Biochemist: The target is a response regulatory domain-containing protein from Planctomycetota.

Target sequence: MENKKILLADDENNIVQVMAAKLRNNGFEVLTAEDSPEAYNLYCNQKPDAIVIDYELIEQLGKKAETIDVPMIILTTKDVKLKKNFTERLNKPFSPKELLTYVENVLTVSASK

Starting minibinder: NSGLSKEERVRLAQRKLREAHKEFEKLVKELGDKVDEDLRRQIKVAKKVYVDFINSKSEISLIIVYFYTKEAIEELKEELKKQ

All structures and binding effects here come from prediction, not from laboratory measurement.

What do the binder edits K48D and E71I do?

Structural biologist: Predicted affinity decreases sharply, and no reliable binding pose emerges. Glu71, in binder helix 3, forms a salt bridge with the target's Lys22 and hydrogen-bonds to its Lys97 backbone. Isoleucine can do neither, which may matter more than reversing the charge of peripheral Lys48. The starting design remains the reference, our best so far.

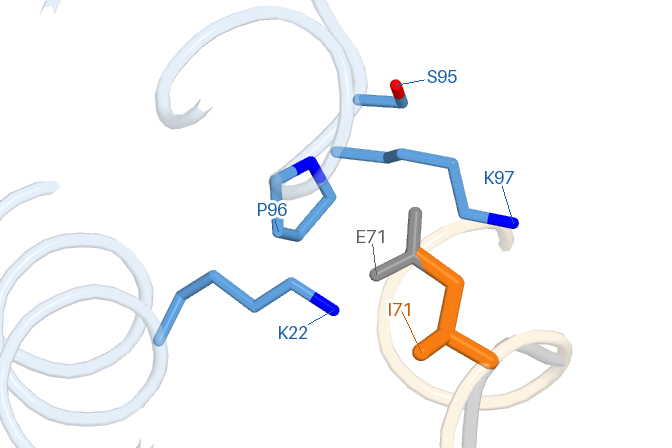
E71I laid onto the earlier pose near target Lys22 and Lys97, with the old side chain gray, the new one orange and target residues blue. These views use one predicted model apiece and draw its polar contacts as dashes; the text counts only contacts that most of the models share.

Biochemist: What about F53Y with F67Y?

Structural biologist: Predicted affinity is essentially unchanged, so the reference stays. Tyr53, in helix 2, still rests against the target's Asn14 and adds a backbone hydrogen bond there. Tyr67 keeps its contacts with target Phe94 and Ser95. Both sites seem to accommodate a hydroxyl.

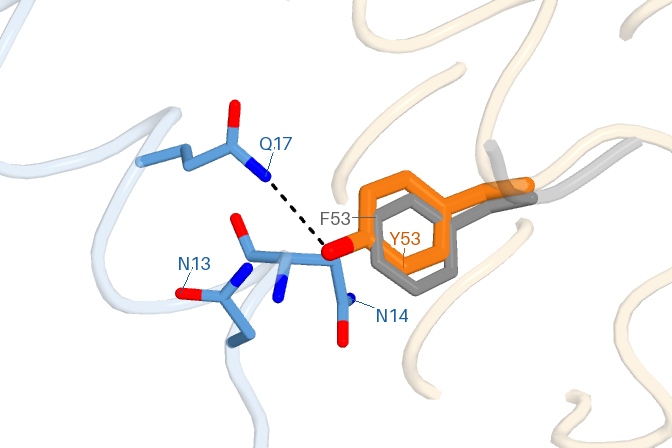
F53Y beside target Asn13, Asn14 and Gln17.

Biochemist: And K48M with I60L?

Structural biologist: That candidate underperforms badly in silico. Residue 48 only grazes the target's Gln17 either way. Leu60, in helix 3, keeps target Pro93 but loses Lys92, while binder Ile64 loses target Phe94. These modest shifts don't fully explain the drop.

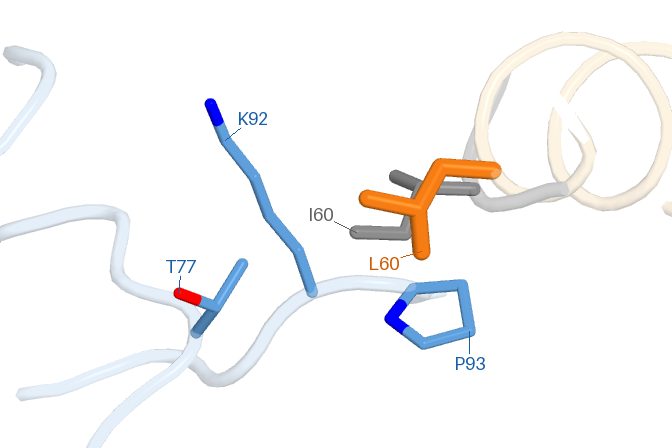
I60L beside target Thr77, Lys92 and Pro93.

Biochemist: How do R41M and E71Q fare?

Structural biologist: They are strongly disfavored by the calculation, with no dependable pose. Arg41 merely brushes the target's Asn25. Gln71 resembles glutamate in shape but lacks the charge that pairs with target Lys22, a plausible cause.

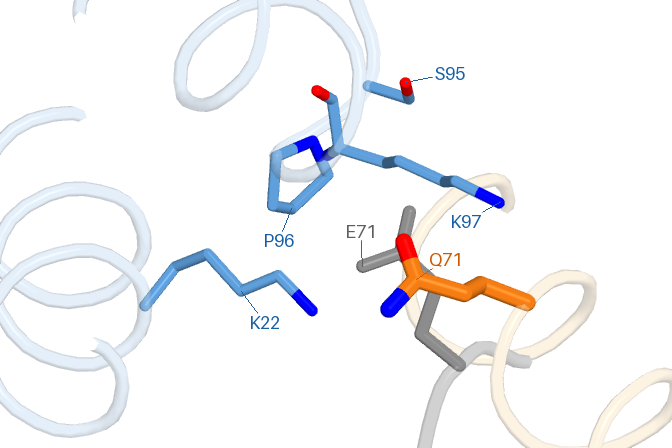
E71Q near target Lys22, Pro96 and Lys97.

Biochemist: Suppose we combine D38N, D52E, I60M and S61N?

Structural biologist: The calculation is indifferent, and none is kept. Asn38 stays marginal, Glu52 gains a hydrogen bond to the target's Gln17, and Asn61 preserves one to its Asn14. Flexible Met60 retains target Lys92 and Pro93. Binder Ile64 again loses target Phe94, so that loss need not be decisive.

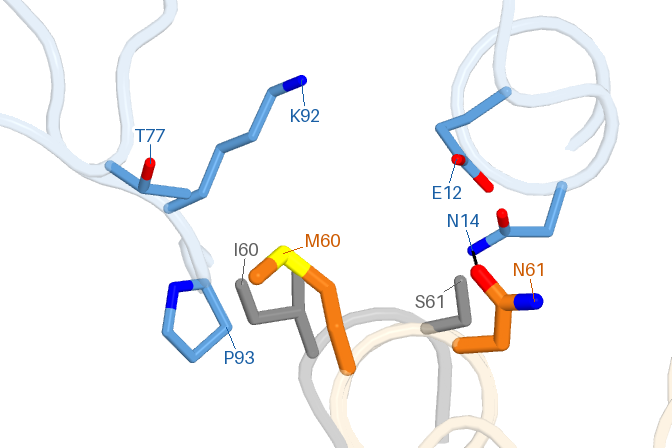
I60M and S61N near target Asn14, Lys92 and Pro93.

Biochemist: What happens with F53W and I64E?

Structural biologist: Predicted affinity decreases steeply. Trp53 extends from the target's Asn14 to Asn13. Ile64, in helix 3, fills a hydrophobic patch of target Ile15, Val18, Pro93 and Phe94. Glutamate abandons Ile15 and Val18 for Met19, and its hydrogen bond to the Phe94 backbone probably cannot repay burying a charge.

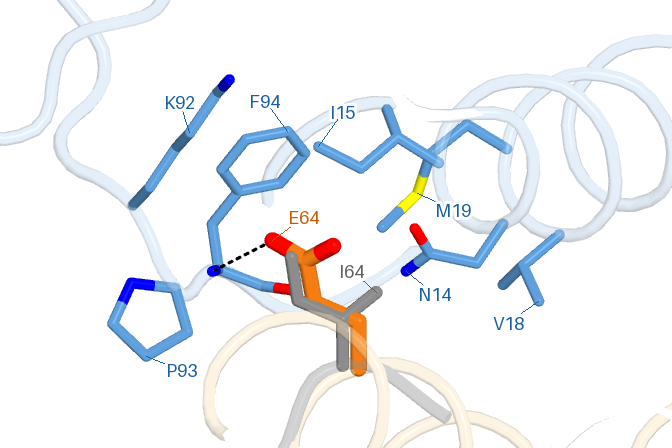
I64E among target Ile15, Val18, Met19, Pro93 and Phe94.

Biochemist: Take Q42S, I60L, F67Y and E71V together.

Structural biologist: The set is computed to be highly unfavorable and cannot be placed reliably. Gln42 is peripheral and Tyr67 was tolerated earlier. Leu60 is suspect, as is Val71, which cannot form the salt bridge to the target's Lys22.

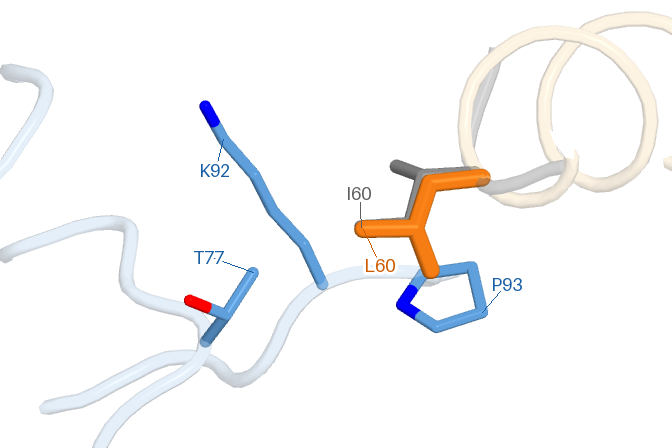
I60L laid onto the earlier pose near target Lys92 and Pro93.

Biochemist: What about V45F and V65F?

Structural biologist: Predicted affinity increases, and this candidate becomes the reference. In helix 2, Val45 reached only the target's Ala21, whereas Phe45 also covers Gln17 and Val18. Phe65, in helix 3, reaches that Val18 too, where valine had no steady contact. Binder Phe53 joins them as Ile64 withdraws from Val18, and Ser61 loses its hydrogen bond to target Asn14. Broader hydrophobic burial probably explains the gain, though neither edit is isolated.

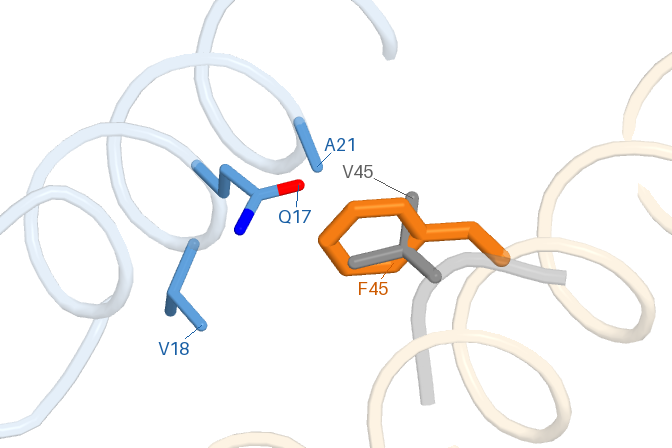
V45F against target Gln17, Val18 and Ala21.

Biochemist: How do S58E and I64V compare with that?

Structural biologist: They underperform in silico. Glu58, in a binder loop, brings a like charge close to the target's Glu12. The shorter Val64 gains target Val18 and keeps Pro93, but loses Ile15 and Phe94. Repulsion and poorer filling could both contribute.

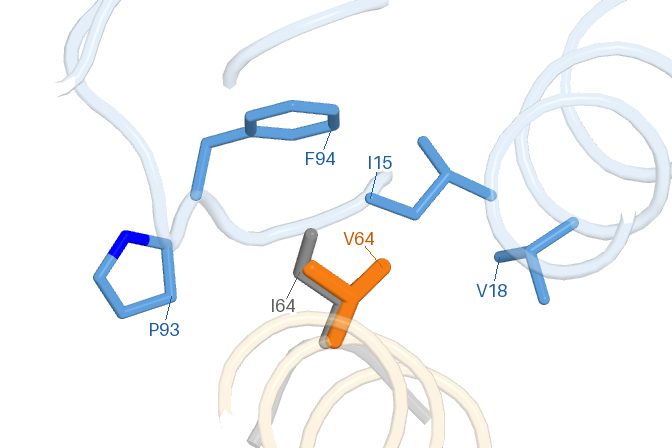
I64V near target Ile15, Val18, Pro93 and Phe94.

Biochemist: And F45Y, I64Y, Y68Q and E75A?

Structural biologist: The calculation heavily disfavors them and finds no trustworthy pose. Tyr64 may crowd the hydrophobic patch, Tyr45 adds a polar group, and Gln68 removes a ring lying against the target's Val18, Ala21 and Pro96. Glu75 is marginal, but blame cannot be assigned.

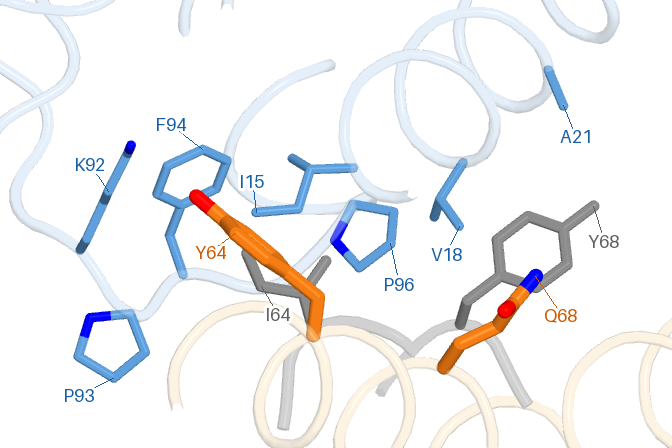
I64Y and Y68Q near target Ile15, Val18, Phe94 and Pro96.

Biochemist: What do F45M and I60M give?

Structural biologist: A large decrease in predicted affinity. Met45 retains only the target's Ala21, giving up Gln17 and Val18. Met60 keeps its contacts and adds target Thr77. Since it was tolerated in an earlier combination, losing the ring at 45 is the likelier cause.

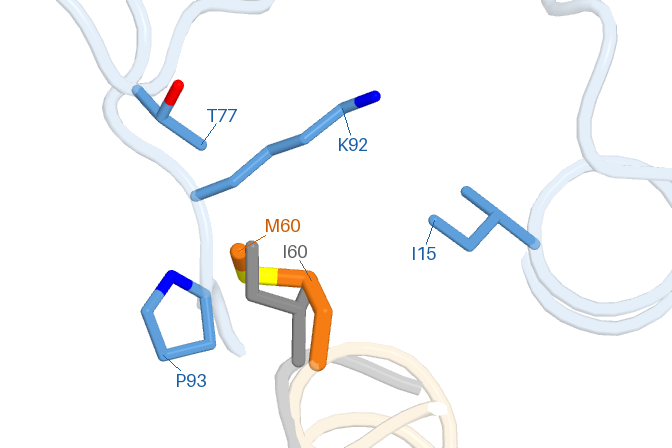
I60M beside target Thr77, Lys92 and Pro93.

Biochemist: Consider I60Y with Y68W.

Structural biologist: This pair underperforms by a wide margin in silico. Tyr60 still meets the target's Lys92 and Pro93, while Trp68 keeps Val18 and Pro96 but loses Ala21. The larger rings may fit awkwardly, though the contacts explain little.

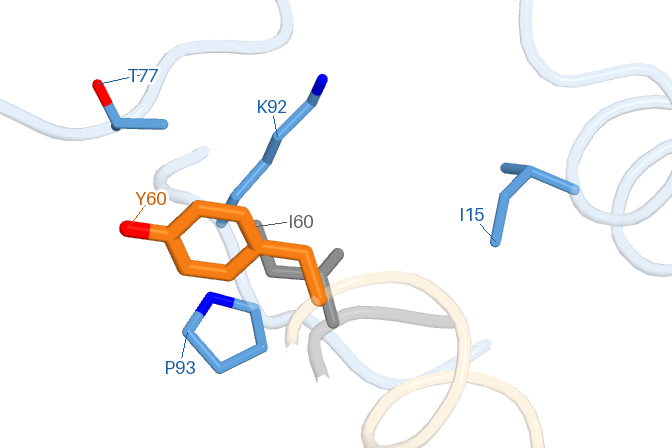
I60Y near target Ile15, Lys92 and Pro93.

Biochemist: What of D38S, A46V, F67K and T69I?

Structural biologist: They are favored by the calculation, and all enter the reference. Unlike aspartate, Ser38 in helix 2 engages the target's Asn25, hydrogen-bonding through both backbone and side chain. Binder Arg41 also bonds to Asn25, Ser58 bonds to target Glu12, and Ile64 regains target Val18. Lys67 keeps target Ser95 but loses Phe94, while Val46 and Ile69 make no steady target contact. The added hydrogen bonds may account for the gain, but no single edit can claim it.

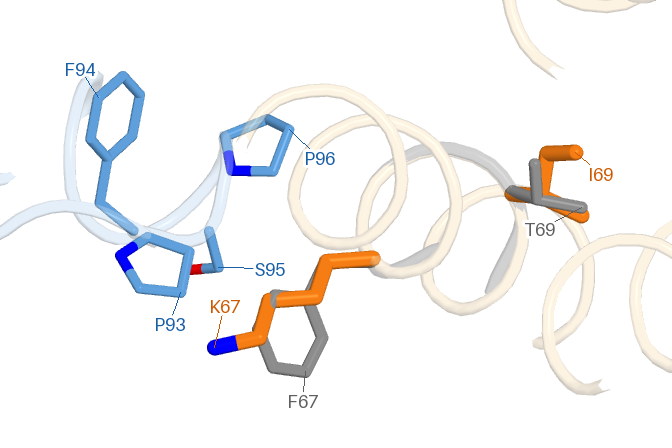
F67K and T69I with target Phe94, Ser95 and Pro96.

Biochemist: How about I64L and Y68L?

Structural biologist: Predicted affinity decreases. Leu64 trades the target's Pro93 for Pro96, and Leu68 touches target Val18 and Pro96 as tyrosine did. Hydrophobicity alone seems insufficient; isoleucine's branching or the ring's breadth may matter.

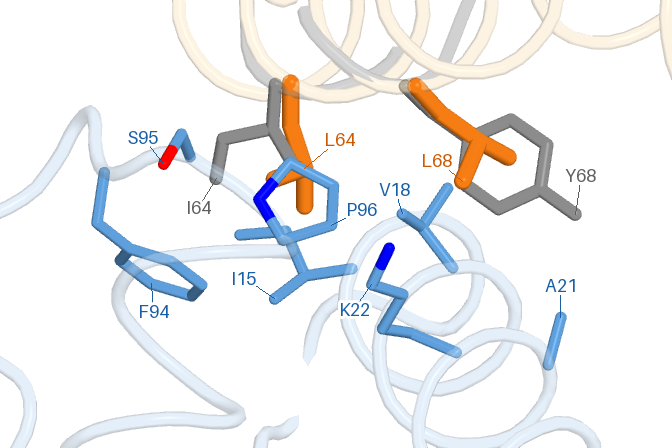
I64L and Y68L near target Ile15, Val18, Phe94 and Pro96.

Biochemist: And S58N, I60E, I64L and F65V?

Structural biologist: They are computed to be very unfavorable, leaving no credible pose. Glu60 puts a charge where isoleucine lay against the target's Lys92 and Pro93, and Val65 removes a ring from its Val18. Asn58 could disturb the bond to target Glu12, and Leu64 reshapes the core. Any might contribute.

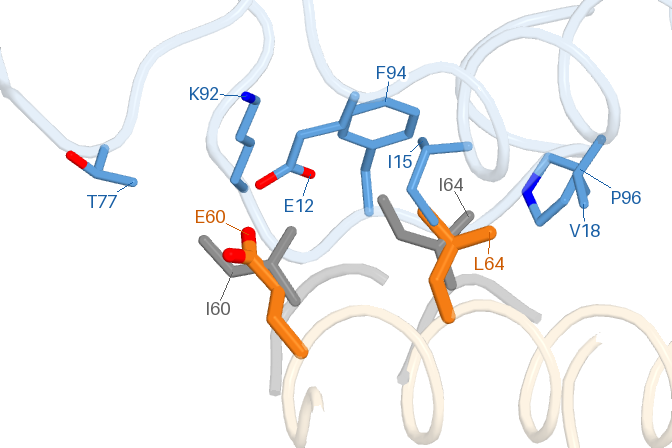
I64L and I60E laid out near target Glu12, Ile15, Lys92 and Phe94.

Biochemist: What comes of D52Q, I60K, I64T and K67E?

Structural biologist: That candidate is disfavored by the calculation. Gln52 gains hydrogen bonds to the target's Asn14 and Gln17, and Lys60 leaves Lys92 and Pro93 for a salt bridge with its Glu12. However, Thr64 loses target Pro93 and Phe94, and Glu67 only skims Ser95. The new polar contacts apparently cannot replace packing along that loop.

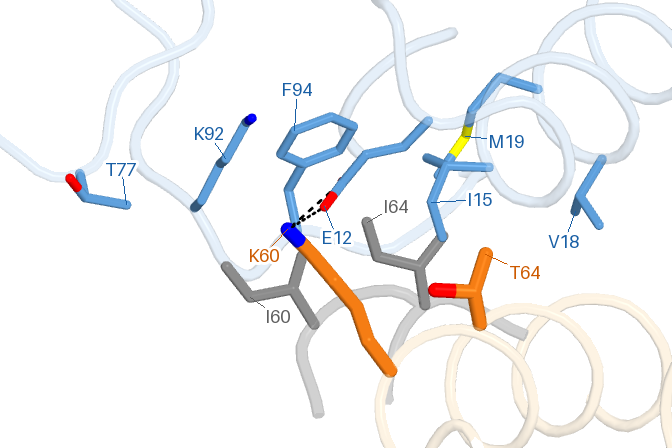
I64T and I60K near target Glu12, Ile15, Lys92 and Phe94.

Biochemist: What about R41N, D52M, F53H and I63V?

Structural biologist: Predicted affinity holds about level, and the reference stands. Asn41 preserves the hydrogen bond to the target's Asn25, and Val63 keeps its Pro93. Met52 gains contact with target Asn14, while His53 trades target Val18 for a hydrogen bond to Gln17. These positions look adaptable.

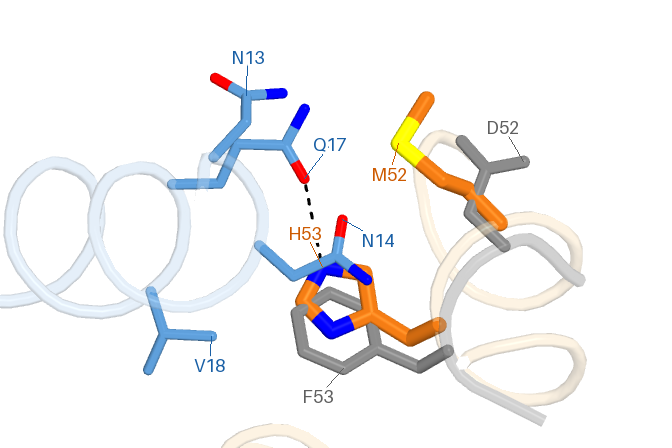
F53H and D52M near target Asn14, Gln17 and Val18.

Biochemist: And S38L with F45L?

Structural biologist: They underperform in silico. Leu38 loses serine's hydrogen bonds to the target's Asn25, and binder Arg41 loses its own. Leu45 keeps target Gln17 and Val18 but not Ala21. Either edit could be responsible.

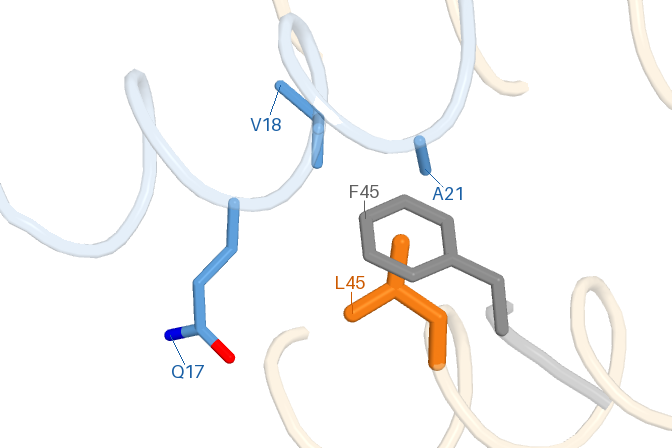
F45L beside target Gln17, Val18 and Ala21.

Biochemist: Which design is best overall?

Structural biologist: The one carrying D38S, V45F, A46V, V65F, F67K and T69I. It far outperforms the start in silico, with a confidently predicted interface.

Final sequence: NSGLSKEERVRLAQRKLREAHKEFEKLVKELGDKVDESLRRQIKFVKKVYVDFINSKSEISLIIFYKYIKEAIEELKEELKKQ

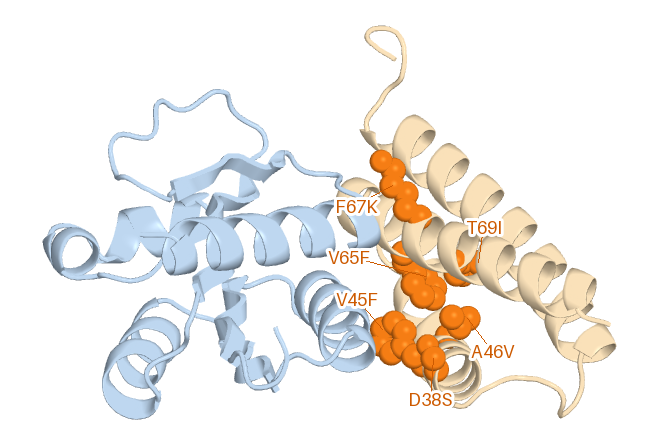
The final complex, with the target pale blue, the binder pale orange and side chains differing from the start as orange spheres.

Biochemist: So what does this target want from a binder?

Structural biologist: The predictions favor a closely fitted hydrophobic core: binder Phe45, Phe65 and Tyr68 around the target's Val18, Ile64 spanning its Ile15 to Phe94, and Ile60 against its Lys92 and Pro93. Around that core, they favor Glu71 pairing with target Lys22, hydrogen-bonding residues at 38 and 41 facing target Asn25, and Ser58 near target Glu12. Binder positions 52, 53, 63 and 67 appear more flexible.

They disfavor candidates that replace Glu71, Ile64 or Tyr68, lose the Phe45 ring, or put an acid at 58. These edits always came with others, so each preference is an inference.